Side-chain changes in an antibody Fv against a bacterial DUF1491 domain-containing protein

Target, the DUF1491 domain-containing protein: MADDRLPTWLYLEGHLKTLDQQAVYYYIHQRGAPASGLILLKINPLDGTALLMTQQRDLDGVMGWMRLMKGEAVPDAEADAYIRRAMDRDPDLWVIEIEDKNKKNPFEGKVF

Starting Fv, with its heavy chain (HC) and light chain (LC) each numbered sequentially: VH: QVQLQESGPGLVKPSETLSLTCTVSGFSISGYELHWVRQAPGKGLEWLGVIFLTGRKSYNTPFTSRLTISVDTSKNQFSLKLSSVTAADTAVYYCARGFFGPAQHWGQGTLVTVSS VL: EIVLTQSPDFQSVTPKEKVTITCRASQSVYDNLHWYQQKPDQSPKLLIKHANELESGIPSRFSGSGSGTDFTLTINSLEAEDAATYYCQQNSRLSDTFGQGTKLEIK

Here is the predicted structure of the unmutated complex.
């Protein structure tokens, strides 16, 4: 079955290039599977906390975003521990951090 | 409500392939870590393998040549195939779901007996 | 492979007593050590995750402690319904592994 989505590496390249042009800081904690890897996103509002989100499909198979840690911003060290556990288990996962004071997710998709 | 249920033949002949299906409801199979675990009668739990939400698979080392875990997204099911079985593969087989952590949801288990 | 060794294998206990079960990992699993309860003819049930986080719906008489290689499950004031087999499990490094189990009986 054909996959209509861009490969993950290309999707990220486009969005991260846009963030660069806007002088938005980002950091790639882990590069995952180039074509089909999912994105785990850390949003850092620079206040000692972080919001975690991950790509996930709903029951109808539509890709979107799920807030982690009960949808709450958590202490940065707790977010980093979560990320480290995720990276240790699944090298196919892309782990991206961005700085955004308004906790905005720059990627497309419905938030669950 | 999150539910997982194992199904398949309860009796398998030696040297044949054990095949089980886990049918799930209340969640999309592609969004979670999906595990197979077994327990021989009177023995402890033995982890067999996982398929991650990314699609990556990992099998317990003794099983890498005999075990296949696969997903059928259209049926919201995932399956286990264990080839070349012997009496040592007699066990209760569980499917389980995790999400960036230990498995929180387990099926009720199904006994598979390997016997002539 | 990370081997988890539980102690004791078996313990006969009196209700209302404090029960301690240990799990030792052959190498550090950090806080990626979890505890399950399994009653006869039932599926495993998650009790404690990440060494010391009590799972929702689990009675507060259960607690966990430890990090690295040495972990403890404690049952304060044992209830009759706590008769079961208890397993530690690590998911720090694949392959995931379980301890051999600790069976608690009421006497």

Every structure and every effect on binding described here came from computation rather than experiment.

1. The first change was HC R56->Y, in CDR-H2, where the arginine lay against target P91 and formed a salt bridge with target D92. Predicted affinity was lower than for the starting design, which remained the running best. The variant could not be placed reliably on the target, but losing the positive charge beside an aspartate was a likely cost.

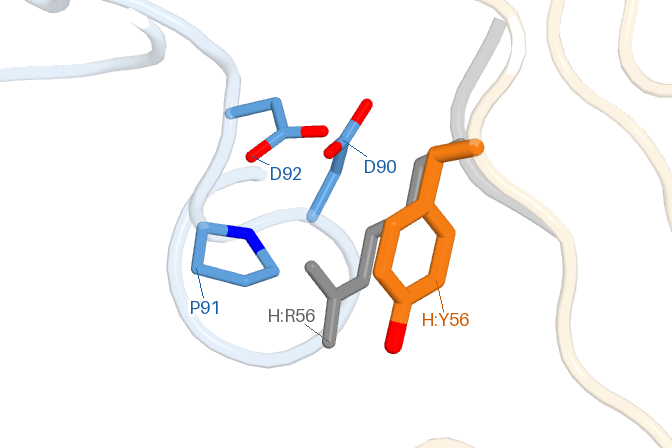
HC R56->Y overlaid on the earlier pose near target D90, P91 and D92, with the old side chain gray, the new one orange and target residues blue. The close-ups each come from a single predicted structure, whose polar contacts are dashed; the text counts only contacts that most of the models share.

2. HC G31->T added a side chain in CDR-H1, where the glycine backbone hydrogen-bonded to target Q56. This was predicted to weaken binding. No dependable pose emerged; threonine, which branches right next to the backbone, may have fitted this part of the loop badly.

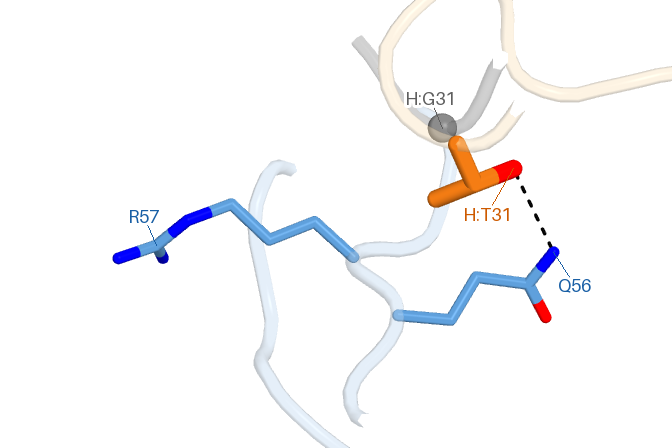
HC G31->T beside target Q56 and R57.

3. HC R56->I put a branched hydrocarbon in place of the arginine that met target P91 and D92. The variant was a far poorer predicted binder, and its contacts were uncertain. Like tyrosine, isoleucine could not supply a salt bridge, and it also lacked any polar group to offer the acidic loop.

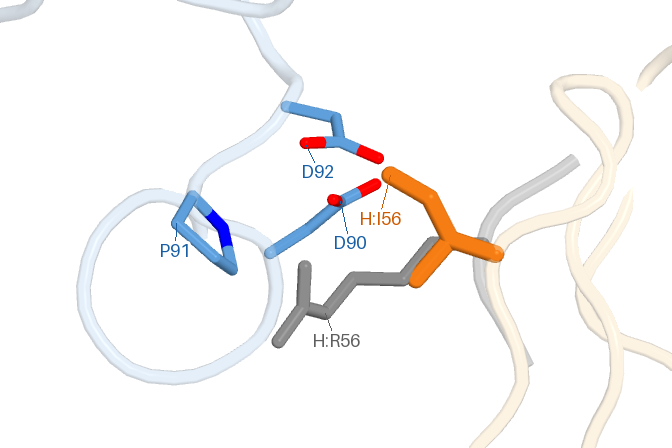
HC R56->I superimposed on the earlier pose, with target D90, P91 and D92.

4. HC T54->K replaced a CDR-H2 threonine that nestled among target L38, D90, D92 and L93 and hydrogen-bonded to D90. Predicted affinity fell. The model gave no trustworthy pose, but lysine was probably too long for this niche, however suitable its charge looked beside the aspartates.

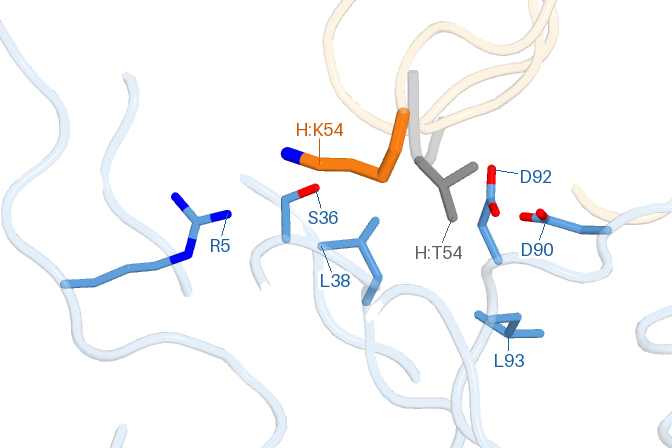
HC T54->K among target L38, D90, D92 and L93.

5. In CDR-H3, HC F100->I removed a ring that rested against target Y82, A86 and L93. The result was a poorer predicted binder with no well-defined placement. Isoleucine kept the hydrophobic character but probably could not cover the patch as a broad, flat ring did.

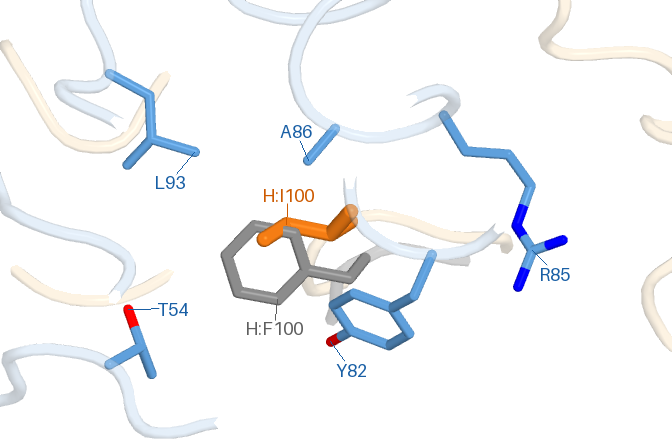
HC F100->I facing target Y82, A86 and L93.

6. HC T54->S kept the hydroxyl but removed the methyl group of the threonine lodged among target L38, D90, D92 and L93. Binding was predicted to weaken, and the new contacts could not be established. Together with the lysine result, this suggested a niche that needed a compact side chain with some nonpolar bulk.

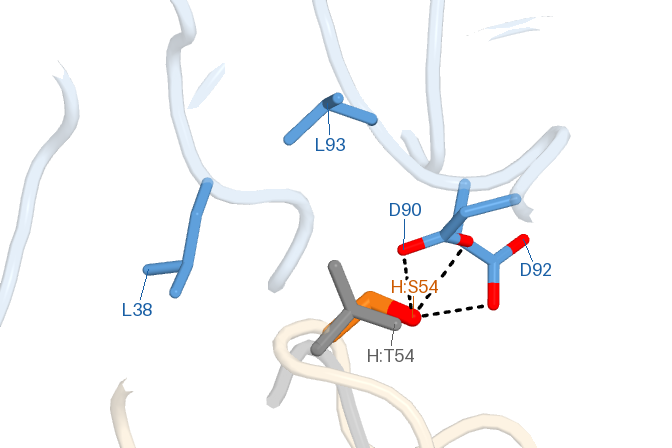
HC T54->S with target L38, D90, D92 and L93.

7. HC F100->L exchanged the ring contacting target Y82, A86 and L93 for leucine. Predicted affinity was lower, and the pose was uncertain. Since both aliphatic replacements fell short, the size and aromatic shape of phenylalanine seemed to matter beyond hydrophobicity alone.

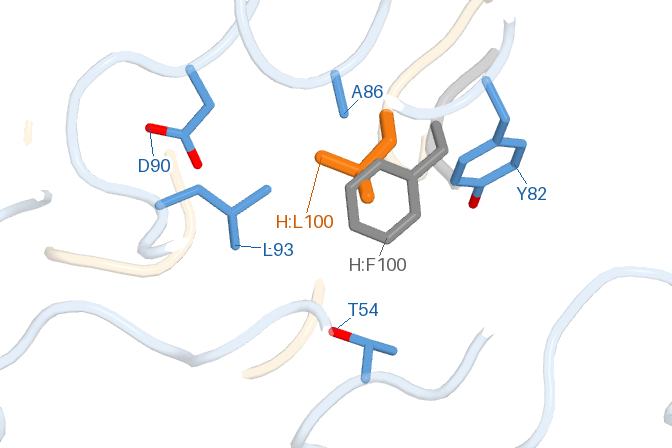
HC F100->L near target Y82, A86 and L93.

8. HC Y32->N shortened a CDR-H1 residue that only grazed target Q56 and M66. It was predicted to weaken binding greatly, and no reliable complex was obtained. Such light contacts did not explain so large a loss; the ring may have supported the shape of the binder's own loops.

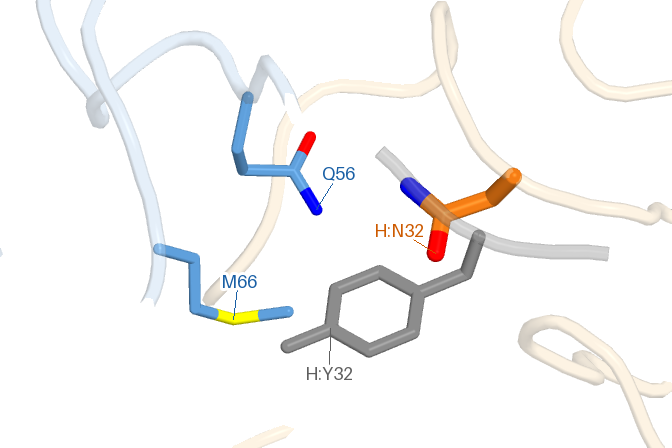
HC Y32->N alongside target Q56 and M66.

9. LC N32->W placed tryptophan in CDR-L1, where asparagine had leaned on target R85. Predicted affinity dropped sharply. The variant's position on the target was unresolved, but the indole was plausibly too bulky for the space against the target helix.

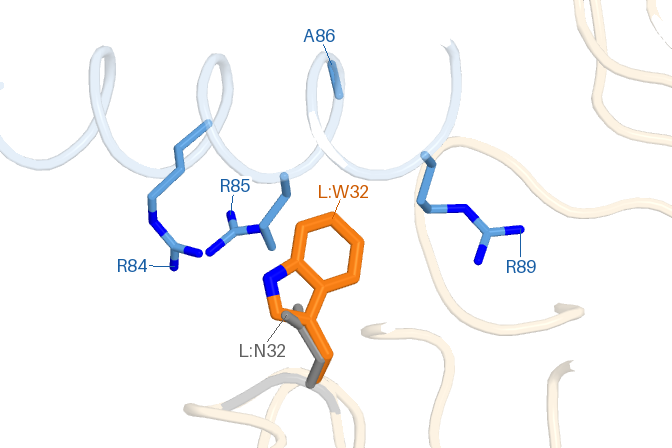
LC N32->W overlaid on the earlier pose, with target R84, R85, A86 and R89.

10. LC N91->T altered a CDR-L3 residue whose backbone hydrogen-bonded to target R89. This variant was a far better predicted binder and became the running best. The backbone bond persisted, and the differences lay elsewhere. HC S28 now met target R57, HC Y32 met target Q56, and HC T54 moved its hydrogen bond from target D90 to D92. HC F52 lost contact with target D90, as did HC T54 with target L38. Threonine may therefore have acted indirectly, by adjusting how the Fv sat on the target.

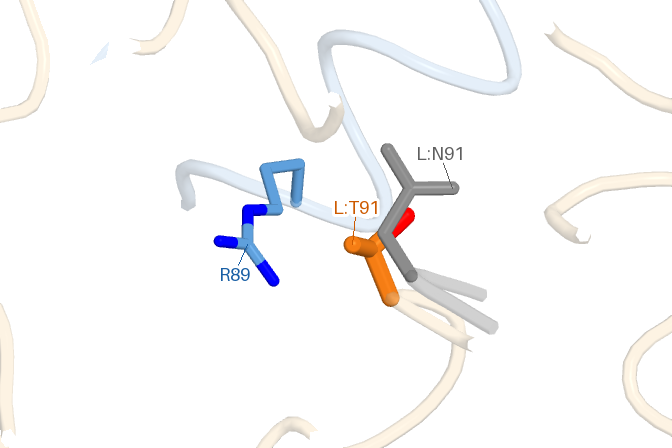
LC N91->T next to target R89.

11. With LC T91 carried forward, HC G31->Q replaced a glycine that now only brushed target L38 and Q56. Predicted affinity was much lower than for the running best. No convincing pose was found, and glutamine may have been too long for the available space.

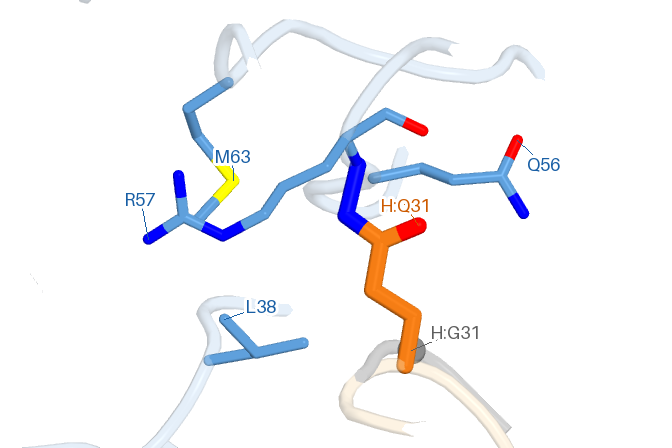
HC G31->Q near target L38, Q56, R57 and M63.

12. HC G31->K introduced a positive charge at the same glycine, in faint contact with target L38 and Q56. The change was predicted to weaken binding severely and left the pose in doubt. Length was again a plausible problem, perhaps compounded by repulsion from target R57.

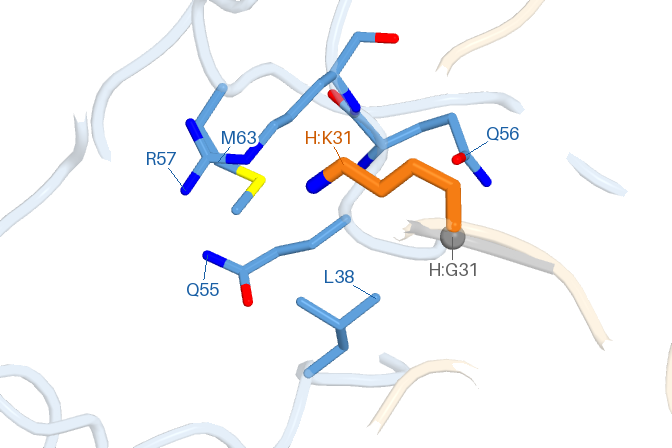
HC G31->K superimposed on the earlier pose, with target L38, Q56, R57 and M63.

13. HC F27->M swapped a CDR-H1 ring that lightly touched target L59 for a flexible side chain. The variant was a much poorer predicted binder. Methionine made only glancing contact with target Q56 and L59, so the interface offered little explanation. Phenylalanine may have been bracing the loop from within.

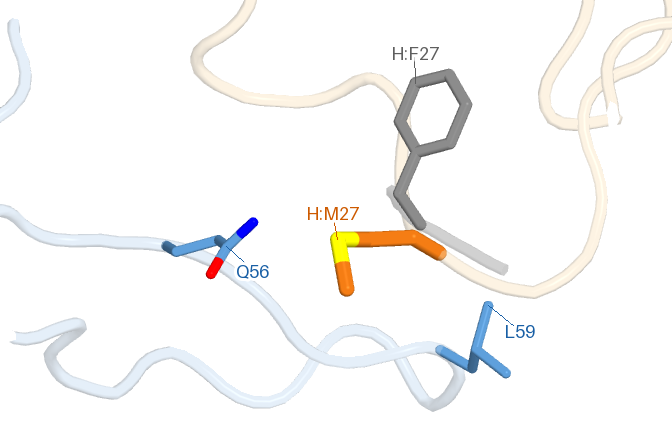
HC F27->M beside target Q56 and L59.

14. LC Y30->I changed a CDR-L1 residue that had no persistent contact with the target. Predicted affinity was higher, and LC I30 joined LC T91 in the running best. Isoleucine made no lasting contact either, leaving the gain unexplained, although an effect on loop conformation was possible.

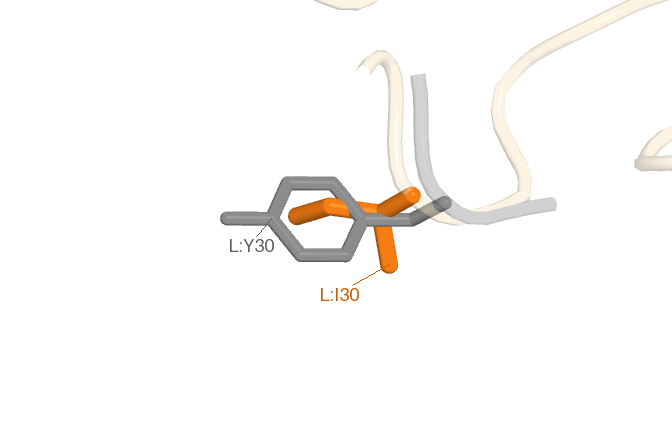
LC Y30->I, with no target residue close enough to draw.

15. HC G31->N replaced the glycine whose backbone, in the current running best, hydrogen-bonded to target Q56. It was predicted to strengthen binding and was carried forward. Asparagine lay against target Q56 and hydrogen-bonded to the backbone of target R57. HC Y32 also gained a hydrogen bond to target Q56, while LC T91 lost some packing against target R89. A short amide apparently fitted where branched threonine and the longer glutamine and lysine had not, though those were tried in earlier designs.

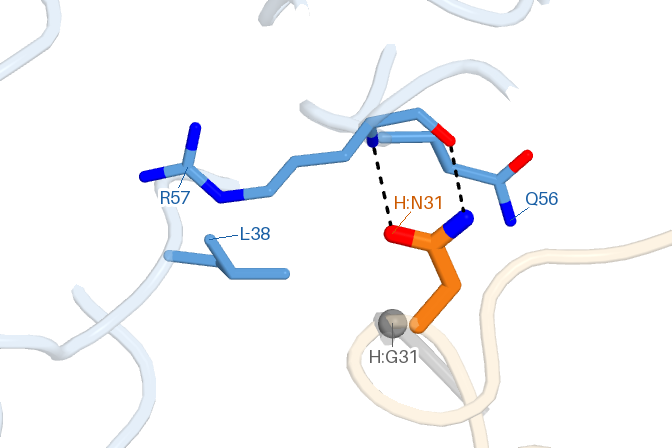
HC G31->N with target L38, Q56 and R57.

16. HC G101->S added a small side chain to a CDR-H3 glycine that skimmed target R89. Predicted affinity was far lower. Serine found no stable partner, and contacts shifted elsewhere: HC F52 gained target D90, HC L53 gained target L38, and the HC T54 hydrogen bond returned from target D92 to D90. Meanwhile, HC S28 left target R57 and HC Y32 lost its bond to target Q56. Glycine probably allowed a loop shape that kept the Fv favorably seated.

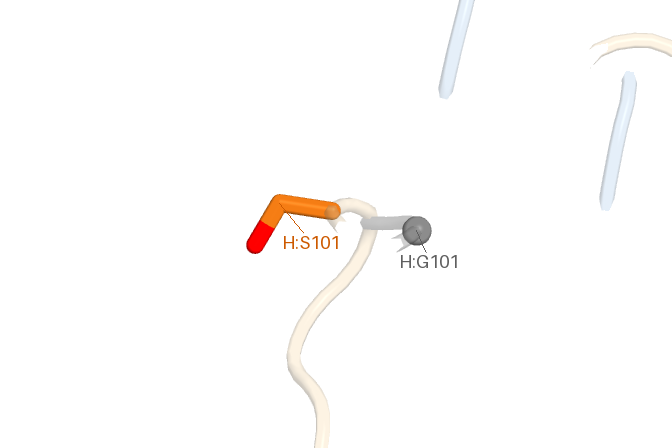
HC G101->S with the old binder laid onto the new pose and no target residue near enough to draw.

17. HC L53->Q put a polar side chain at a CDR-H2 position in marginal contact with target L38 and D90. Predicted affinity was essentially unchanged, so the running best kept leucine. Glutamine settled against target L38 while HC F52 lost its contact with target R89, and the two effects may have offset each other.

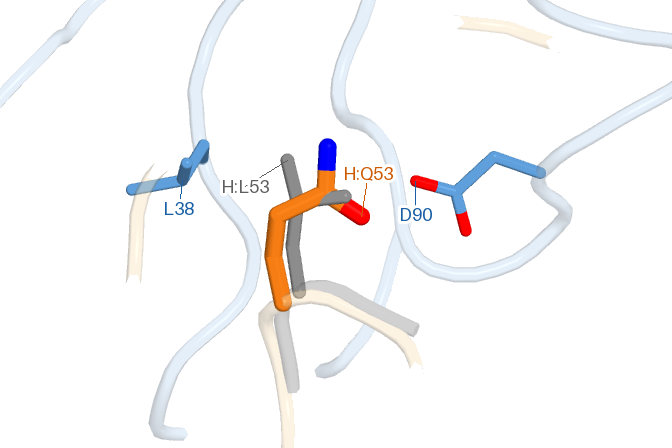
HC L53->Q near target L38 and D90.

18. HC F52->D substituted a carboxylate for the CDR-H2 ring lying against target R89. This made a far poorer predicted binder. The aspartate sat close to target D90 and D92, where repulsion between like charges probably added to the cost of losing the ring. HC F100 gained contact with target D90, but HC S28 lost target R57 and HC F99 lost target L68.

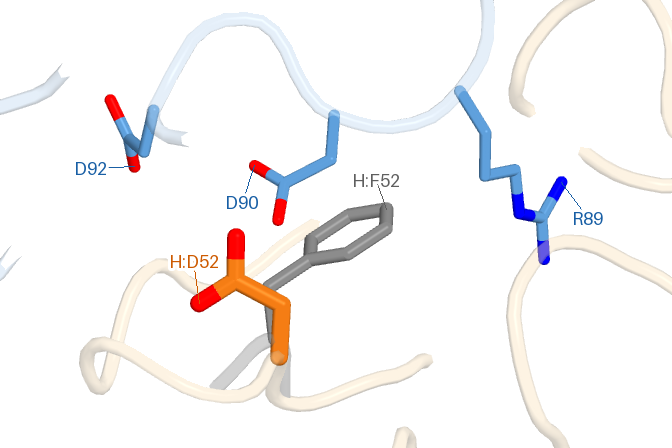
HC F52->D facing target R89, D90 and D92.

The best design overall combined LC N91->T, LC Y30->I and HC G31->N. It was a far better predicted binder than the starting design, and its interface was modelled with confidence.

Final sequence: VH: QVQLQESGPGLVKPSETLSLTCTVSGFSISNYELHWVRQAPGKGLEWLGVIFLTGRKSYNTPFTSRLTISVDTSKNQFSLKLSSVTAADTAVYYCARGFFGPAQHWGQGTLVTVSS VL: EIVLTQSPDFQSVTPKEKVTITCRASQSVIDNLHWYQQKPDQSPKLLIKHANELESGIPSRFSGSGSGTDFTLTINSLEAEDAATYYCQQTSRLSDTFGQGTKLEIK

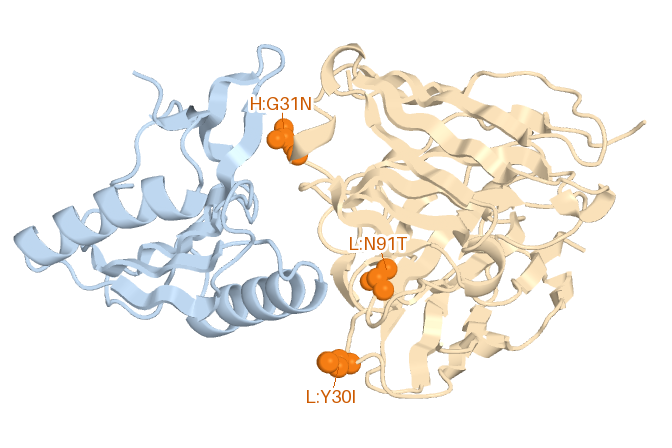
The whole final complex, with the target pale blue, the binder pale orange and the side chains that differ from the start as orange spheres.

The predictions favored a binder that matched neighboring patches of opposite charge on the target. On the basic helix, target R85 paired with LC D31 and LC E53 and lay against LC H50, while target R89 paired with HC E33 and LC D96 and met the HC F52 ring and the LC T91 backbone. The acidic loop bearing target D90 and D92 called for a positive side chain, HC R56, and a compact hydrogen-bonding one, HC T54. Aromatic rings covered the nonpolar surfaces, with HC F99 on target M66 and L68 and HC F100 on target Y82, A86 and L93. Along the strand, target Q56 and R57 suited the polar residues HC S28, N31 and Y32. The roles of the binder's acidic residues, LC H50, HC S28 and HC F99 rested on modelled contacts alone, since none was changed.

The predictions also favored threonine at LC 91 and isoleucine at LC 30, and keeping HC F27, Y32 and G101, even where direct contact was slight or absent. HC 53 tolerated glutamine. The choices to avoid were an acid at HC 52, an uncharged residue at HC 56, lysine or serine at HC 54, an aliphatic side chain at HC 100, a bulky ring at LC 32, and long or beta-branched side chains at HC 31.